# Mutating a helical minibinder against silkworm juvenile hormone acid O-methyltransferase

The binder covered a mostly helical surface of juvenile hormone acid O-methyltransferase from Bombyx mori, where hydrophobic side chains lay among many charged ones, beside a short stretch of strand.

Target sequence: MNNADLYRKSNSLQKRDALRCLEEHANKIKWKKIGDRVIDLGCADGSVTDILKVYMPKNYGRLVGCDISEEMVKYANKHHGFGRTSFRVLDIEGDLTADLKQGFDHVFSFYTLHWIRDQERAFRNIFNLLGDEGDCLLLFLGHTPIFDVYRTLSHTEKWHSWLEHVDRFISPYHDNEDPEKEVKKIMERVGFSNIEVQCKTLFYVYDDLDVLKKSVAAINPFNIPKDILEDFLEDYIDVVREMRLLDRCNNNVGESVSIKFNYKVISVYARKLCLSLM

Starting binder, 63 residues: MSKREERLDDLAEQMLEAKRNGESDSAYDRFYDRVYKLLLDDEDDGDLFLEFVRMYKEKREKQ

Predicted starting complex, target first:
């Protein structure tokens, strides 16, 4: 099973939270009468891009999904790329090509920006993707137990060498006591207007450990060799148990309890206003 | 209409009713519980969730 196919089968949390975000905030988007140009940053397999399309006016001009992974882009084009929707490779932290600058009226991103180290550069690229009077709706992780598990494993003899520089892959807002203030400050420096940032606590329940392992494997950023990946995932689950993320203890080998993750989600709406004159 | 489509249609109606009643957060909790259980009973693919989203959004637009 390739990475895109594993992700498609293991992204229920991402789909649910994208739907929640669009239901709560898509009405803030300043849709044009016709011809909206839309980009989805970090599209992965393209399945959330299809959900986004449901919330767009039917007379949109184009929808572009992008991801840094060539494999994901190839998969997304094959399964979701038709008509006015296409997918391309893009590094959100990299240099924008001239054809992308001011090329979009609306920028969306779901569960991507927490992977980015240089947050200011990412927000500056989002700003530069927008034409005058454009806007964005962004959703990404703050504090989550997933990142605490990686840190714990990085301190073990067995895994420390594979999880070297683990902090490069943890959300830049994971340890921040006030991520709303930090995101707003960055976006003000970049030049966004009408900045609305909310940090909410959500939860997700995994009904059994195999579902959780598949979800972890699907988003794992570390180069764990295939022949020891199952050992890594088992140790990951042991740390989850030690963190006591459930209402009750598991007293046997059976998988009789659910795993509940409480995590922080940051949602952002903002505009690029034309400060044309005086 | 297939049995699966009937289940999704019913879930979409329940979510619409919950949002009308000002119970948006509880609607997503009920959505998770019920749709997730439906996905566990059938082959899991992204089409099922997208089908739900389309049904729900269509019902909202008729309001």
């Amino acid at each position: 099973m390739n990475n895109a196919d594993l992700y498609r089968k293991s992204n229920s949390l991402q789909k649910r939270d994208a739907l929640r975000c669009l239901e709560e905030h898509a009405n803030k988007i300043k849709w044009k009468k016709i011809g909206d140009r839309v980009i989805d940053l970090g599209c992965a397999d393209g399945s959330v891009t299809d959900i986004l399309k449901v919330y767009m006016p039917k007379n949109y001009g184009r929808l572009v999904g992008c991801d840094i992974s060539e494999e994901m882009v190839k998969y997304a084009n094959k399964h979701h790329g038709f008509g006015r929707t296409s997918f391309r490779v893009l590094d959100i932290e990299g240099d924008l090509t001239a054809d992308l600058k001011q090329g979009f009226d609306h920028v969306f991103s779901f569960y991507t920006l927490h992977w980015i180290r240089d947050q200011e550069r990412a927000f500056r690229n989002i700003f530069n993707l927008l034409g005058d009077e454009g806007d964005c709706l962004l959703l990404f992780l703050g504090h989550t137990p997933i990142f605490d598990v990686y840190r714990t494993l990085s301190h073990t003899e067995k895994w420390h060498s594979w999880l070297e520089h683990v902090d490069r892959f943890i959300s830049p807002y994971h340890d921040n006591e006030d991520p709303e203030k930090e995101v707003k400050k960055i976006m003000e420096r970049v030049g966004f207007s009408n900045i609305e940032v909310q940090c909410k606590t959500l939860f997700y329940v995994y009904d059994d450990l195999d579902v959780l392992k598949k979800s972890v494997a699907a988003i794992n950023p570390f180069n764990i060799p295939k022949d020891i990946l199952e050992d890594f995932l088992e140790d990951y689950i042991d740390v989850v148990r030690e963190m006591r993320l459930l209402d009750r203890c598991n007293n046997n080998v059976g998988e009789s309890v659910s795993i509940k993750f409480n995590y922080k989600v940051i949602s952002v709406y903002a505009r690029k206003l034309c400060l044309s004159l005086m | 209409m297939s049995k699966r489509e009937e289940r999704l249609d019913d879930l979409a109606e329940q979510m619409l009713e919950a949002k009308r009643n000002g119970e948006s957060d509880s609607a997503y909790d009920r959505f998770y519980d019920r749709v997730y259980k439906l996905l566990l009973d059938d082959e899991d693919d992204g089409d099922l969730f997208l089908e739900f989203v389309r049904m729900y959004k269509e019902k909202r637009e008729k309001q």

All structures and changes in binding described here came from computation, not experiment.

At the start, the binder's third helix lay against the target's Leu19, Ile51 and Val54, while its second helix met the target's Arg16, Arg20 and Glu23. Each variant was made from, and compared with, the best design up to that point, called the working design.

## 1. Phe49 to Trp

Changing Phe49 to Trp in the binder's third helix was expected to hurt binding. Both rings touched the target's Lys15 and Leu19, but the larger indole traded target Ile51 for Arg16. Giving up that hydrophobic partner may have been the cost, and Phe49 stayed.

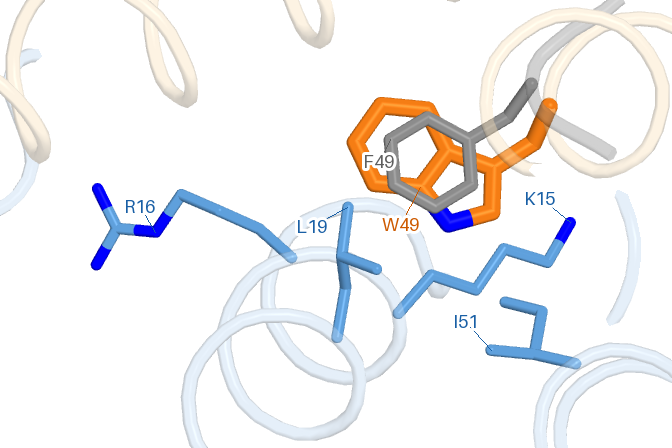
Binder Phe49 to Trp, with the old side chain in gray, the new one in orange, and target Lys15, Arg16, Leu19 and Ile51 in blue. Here and below, any dashes link polar atoms that lie close in one sampled model; the description keeps to bonds found in a majority of the models.

## 2. Asp29 to Thr and Leu50 to Tyr

Asp29 to Thr in helix 2, together with Leu50 to Tyr in helix 3, was expected to hurt, and both were dropped. Binder Asp29 had grazed target Phe203, while Leu50 had rested on target Asp50 and Ile51. The variant could not be placed reliably on the target, leaving no new contacts to interpret.

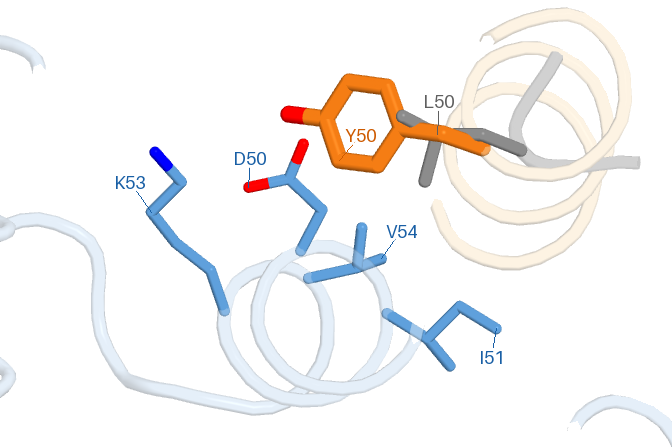
Binder Leu50 to Tyr, with target Asp50, Ile51, Lys53 and Val54.

## 3. Arg54 to Phe

Replacing Arg54 with Phe in helix 3 was expected to hurt, so the arginine remained. It had only brushed target Val54, and the ring did no more than brush Val54 and Lys58. The mutation may have left a hydrophobic group exposed with little in return.

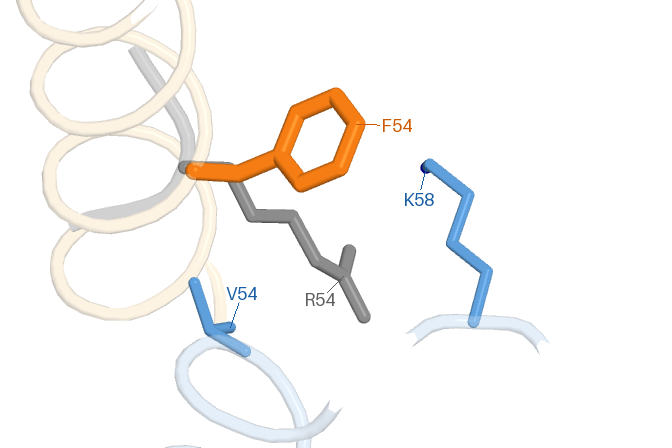
Binder Arg54 to Phe, with target Val54 and Lys58.

## 4. Phe49 to Trp and Tyr56 to Leu

Pairing Phe49 to Trp with Tyr56 to Leu, both in helix 3, was expected to help, and this became the working design. Trp49 left the target's Leu19 and Ile51, lay against Lys15 and Arg16, and hydrogen-bonded to Ser12, which a phenyl ring cannot do. Leu56 gave up the tyrosine's hydrogen bond to target Glu23 and hardly reached that residue.

The binder also shifted, bringing its Tyr36, Leu40 and Val53 onto target Tyr204, Asp207 and Tyr55, respectively, while its Lys57 left Tyr55. Since Trp49 alone had been unfavorable, Leu56 may have permitted a placement that suited the indole, though it was never tried by itself.

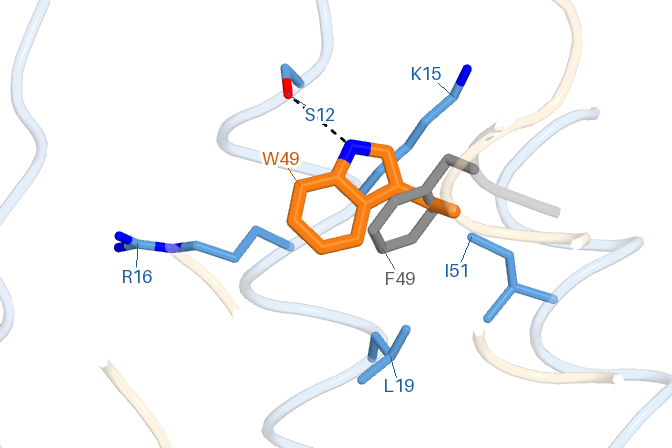
Binder Phe49 to Trp, with target Ser12, Lys15, Arg16, Leu19 and Ile51.

## 5. Gly46 to Asp

Gly46 to Asp, in the loop before helix 3, was expected to hurt badly and was discarded. The glycine had no stable target contact, whereas the aspartate touched target Arg8. That added contact did not explain the loss; perhaps the loop needed a backbone shape that glycine adopts more easily.

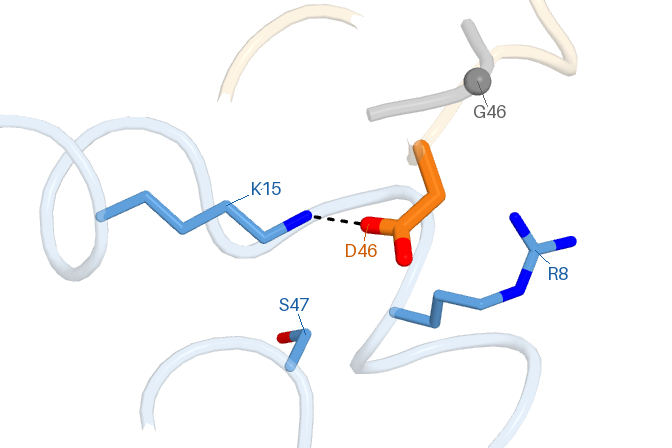
Binder Gly46 to Asp, with target Arg8, Lys15 and Ser47.

## 6. Asp25 to Glu and Arg60 to Tyr

Together, Asp25 to Glu in helix 2 and Arg60 to Tyr in helix 3 were expected to hurt. Position 25 moved away from the like-charged target Glu24 and only skimmed Glu23. Tyr60 touched and hydrogen-bonded to target Glu23, but the arginine's salt bridge was gone. Losing that charge pair may have outweighed any relief from repulsion, although the two mutations were not separated. Neither was kept.

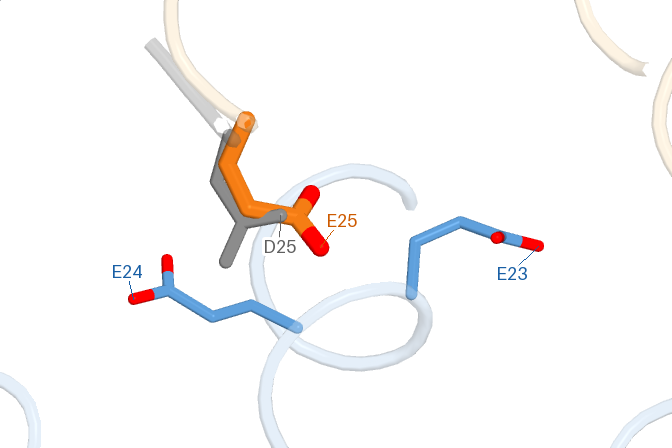
Binder Asp25 to Glu, with target Glu23 and Glu24.

## 7. Phe52 to Ile

The helix 3 mutation Phe52 to Ile was expected to hurt and was left behind. Either side chain made only marginal contact with target Leu19. Elsewhere, binder Asp25 gained a salt bridge to target Arg20 and binder Asp29 met target Phe203, while binder Tyr36 lost target Ser12. These mixed changes gave no clear cause, but the ring may have supported the binder's own fold.

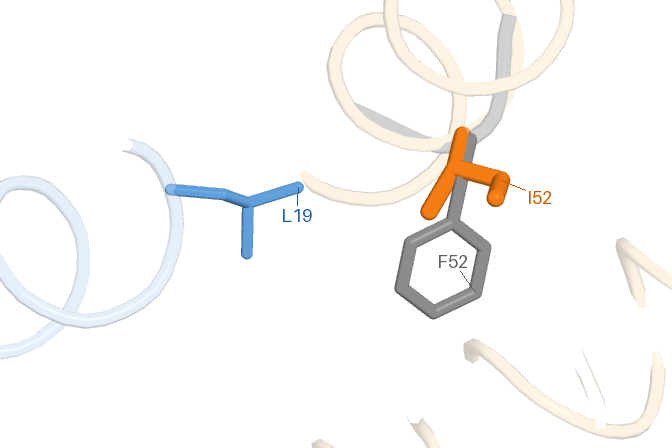
Binder Phe52 to Ile, with target Leu19.

## 8. Met15 to Arg and Lys57 to Val

Met15 to Arg in helix 1, combined with Lys57 to Val in helix 3, was expected to hurt greatly, and the pair was rejected. Arg15 formed a salt bridge with target Glu23, which methionine had simply leaned on. Val57 touched target Val54 and Tyr55 but lacked the lysine's hydrogen bond to the Val54 backbone.

Helix 2 gained contacts with target Arg20 and Phe203 while losing those with Tyr204 and Asp207. The gains apparently failed to cover the losses, and neither mutation could be singled out.

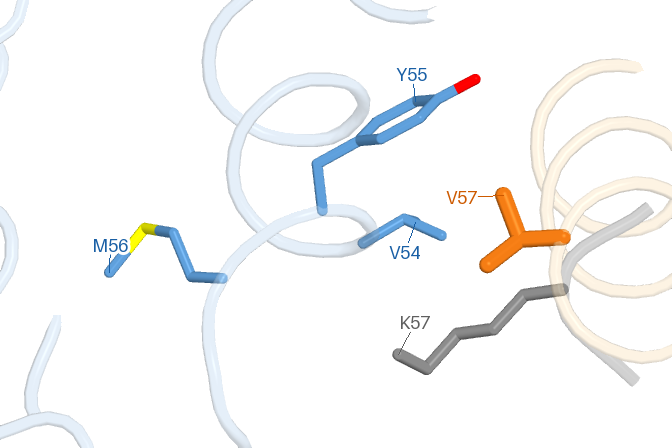
Binder Lys57 to Val, with target Val54, Tyr55 and Met56.

## 9. Tyr36 to Phe

Tyr36 to Phe, which removed a hydroxyl from helix 2, was expected to hurt. Both rings contacted target Ser12 and Tyr204, so packing did not account for the difference. A polar role for the hydroxyl near the target's strand was plausible, and the tyrosine stayed.

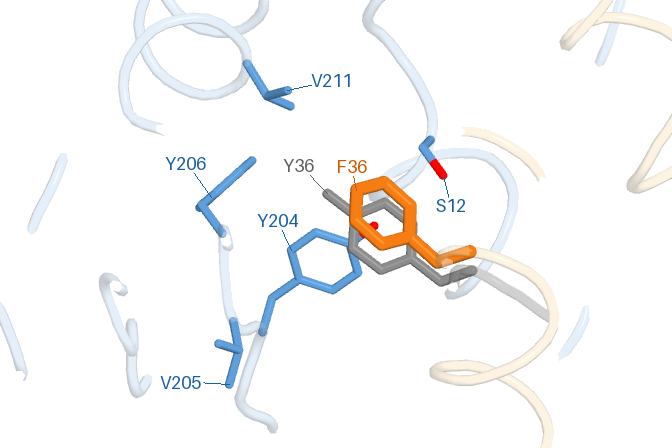
Binder Tyr36 to Phe, with target Ser12, Tyr204, Val205, Tyr206 and Val211.

## 10. Leu39 to Phe and Leu50 to Ile

Mutating Leu39 to Phe in helix 2 and Leu50 to Ile in helix 3 was expected to hurt severely, so both leucines remained. Phe39 pressed on target Ser12, which Leu39 had scarcely reached, and binder Trp49 lost its hydrogen bond to that serine. Ile50 lost target Asp50 and kept only a glancing contact with Ile51. Crowding at the serine, a poorer fit of the beta-branched isoleucine, or both could have been responsible.

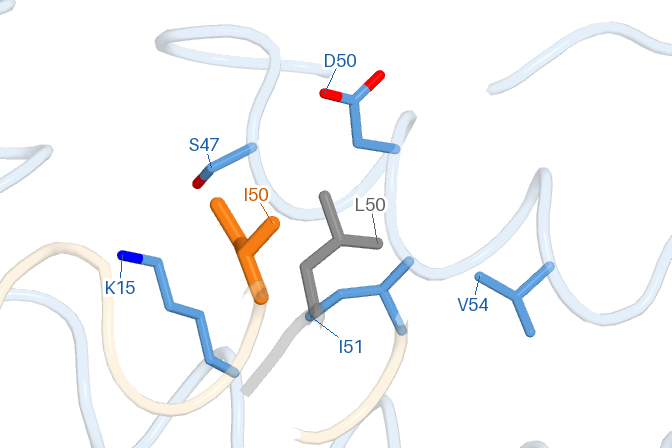
Binder Leu50 to Ile, with target Lys15, Ser47, Asp50, Ile51 and Val54.

## 11. Tyr36 to Ile and Trp49 to Glu

Tyr36 to Ile in helix 2 plus Trp49 to Glu in helix 3 was expected to hurt a great deal, and neither went forward. The two aromatics had between them covered target Ser12, Lys15, Arg16 and Tyr204. Without them, no dependable binding arrangement emerged. Glutamate might seem suited to those basic residues, but the smaller side chains probably could not replace two broad rings.

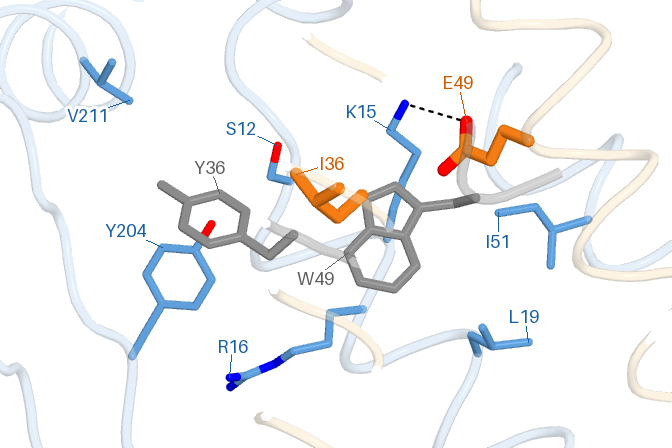
Binder Trp49 to Glu and Tyr36 to Ile, with target residues including Ser12, Lys15, Arg16 and Tyr204.

## 12. Glu6 to Arg and Tyr32 to Trp

Glu6 to Arg in helix 1 with Tyr32 to Trp in helix 2 was expected to make little difference, and the working design stood. Position 6 had no consistent target partner in either form. Trp32 kept the tyrosine's contacts with target Arg16, Leu19 and Arg20 and added Glu23. Other helix 2 residues picked up target Arg20 and Phe203, and binder Asp25 moved clear of the charge on target Glu24, but binder Leu40 lost target Asp207. The changes may have roughly cancelled.

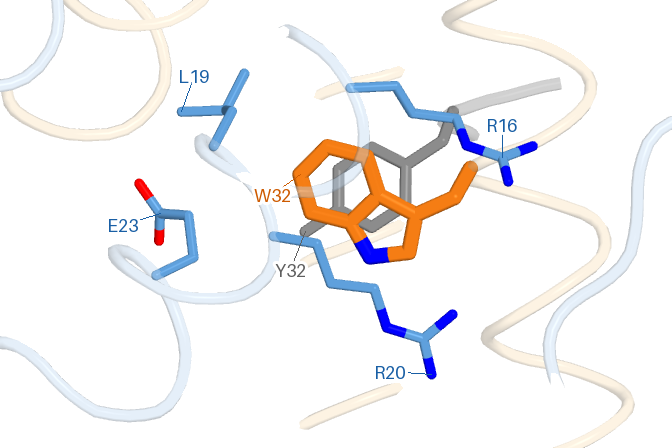
Binder Tyr32 to Trp, with target Arg16, Leu19, Arg20 and Glu23.

## 13. Asp25 to Tyr

On its own, Asp25 to Tyr in helix 2 was expected to help, and it joined the working design. The aspartate had sat against target Glu24, putting two negative charges close together. Tyrosine lay across both Glu23 and Glu24 of the target, so the neutral ring probably removed repulsion while adding contact surface.

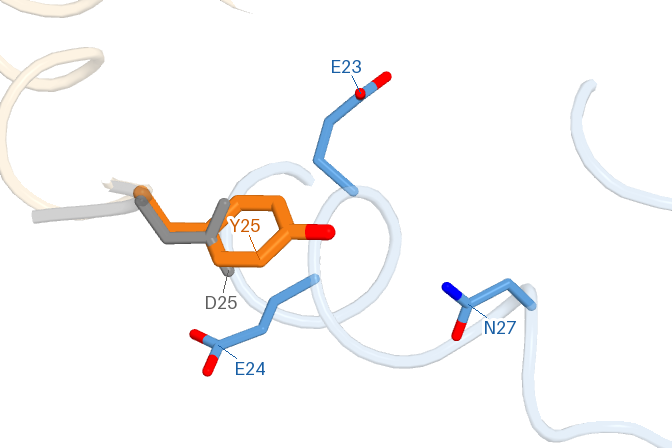
Binder Asp25 to Tyr, with target Glu23, Glu24 and Asn27.

## 14. Tyr32 to Ala

Trimming Tyr32 to Ala in helix 2 was expected to hurt sharply, and the tyrosine was retained. Its ring had spanned target Arg16, Leu19 and Arg20, whereas alanine reached only Arg16. Binder Tyr36 also lost target Tyr204. New contacts from the binder's Tyr25, Trp49 and Phe52 seemingly could not make up for the missing ring.

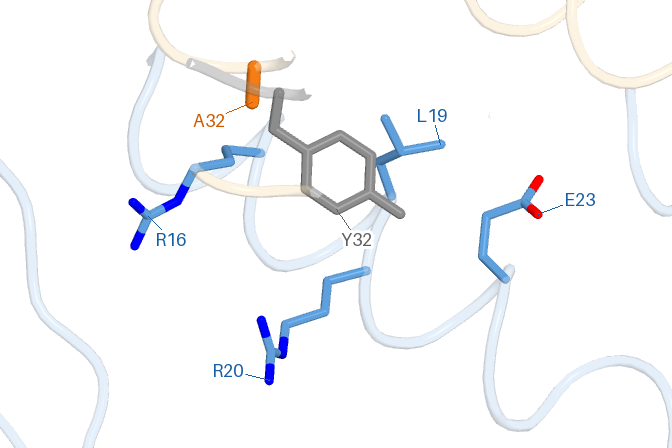
Binder Tyr32 to Ala, with target Arg16, Leu19, Arg20 and Glu23.

## 15. Tyr32 to Phe and Leu40 to Ala

Two helix 2 mutations, Tyr32 to Phe and Leu40 to Ala, were expected to hurt heavily and were set aside. Phe32 still covered target Arg16, Leu19 and Arg20, and binder Phe52 settled against Leu19, but Ala40 lost the leucine's contact with target Asp207. That pointed toward position 40, without ruling out a role for the Tyr32 hydroxyl.

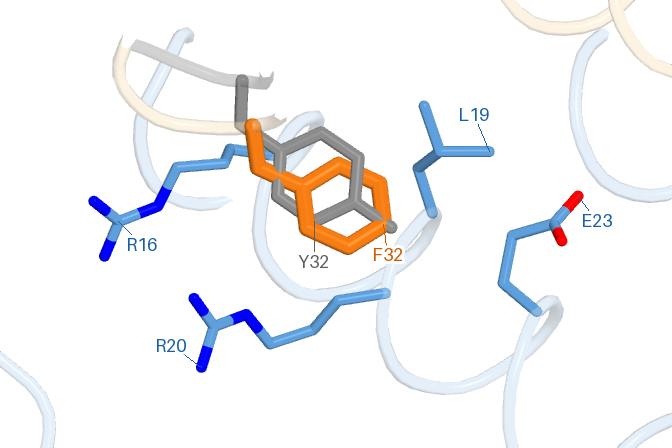
Binder Tyr32 to Phe, with target Arg16, Leu19, Arg20 and Glu23.

## 16. Lys19 to Arg and Glu43 to Gly

Lys19 to Arg in helix 1 and Glu43 to Gly in the loop after helix 2 were together expected to help, and both were kept. Neither position held a lasting target contact before or after. However, binder Gly46 gained a backbone hydrogen bond to target Lys15, and binder Asp47 switched its salt bridge from that lysine to target Arg8. Binder Tyr36 lost target Ser12, and binder Lys57 lost its hydrogen bond to target Val54. Glycine may have let the loop settle differently, but its effect was not isolated.

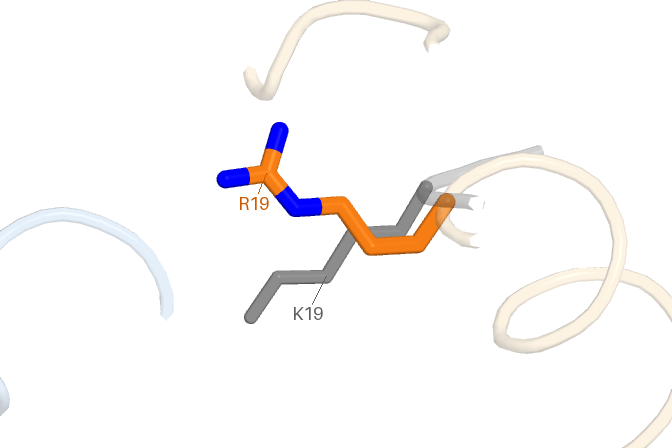
Binder Lys19 to Arg, with no target residue near enough to be drawn.

## The final design

Variant 16 was the best overall and was predicted to bind far better than the start. It carried Lys19 to Arg, Asp25 to Tyr, Glu43 to Gly, Phe49 to Trp and Tyr56 to Leu.

Final sequence: MSKREERLDDLAEQMLEARRNGESYSAYDRFYDRVYKLLLDDGDDGDLWLEFVRMLKEKREKQ

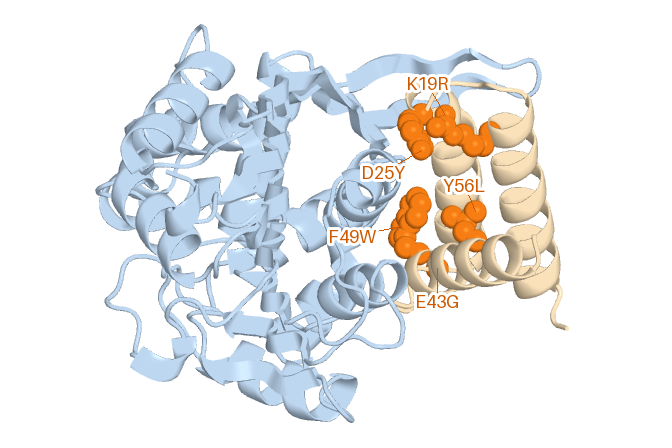
The whole final complex, with the target in pale blue, the binder in pale orange, and side chains that differ from the start as orange spheres.

## What this target wants from a binder

The predictions favored aromatic side chains along the target's charged helix, whose long side chains offer carbon surface as well as charge. Binder Tyr25 covered target Glu23 and Glu24, and binder Tyr32 covered target Arg16, Leu19 and Arg20. Binder Trp49, favored when accompanied by Leu56, engaged target Ser12, Lys15 and Arg16. At the strand, binder Tyr36 met target Tyr204 and, in the final model, hydrogen-bonded to the Val205 backbone.

The favored design also used aliphatic residues: Leu40 against target Asp207, Leu50 against target Asp50 and Ile51, and Val53 in the patch formed by target Leu19, Ile51, Val54 and Tyr55. Around them, binder Asp29, Asp47, Arg60 and Glu61 formed salt bridges with target Arg20, Arg8, Glu23 and Lys58, respectively.

The predictions argued against an acid at binder position 25, a small residue at 32, removing the Tyr36 hydroxyl, and putting Asp at 46, Ile at 52 or Phe at 54. Replacing binder Leu40, Leu50, Lys57 or Arg60 also looked risky, though each was changed only alongside another mutation.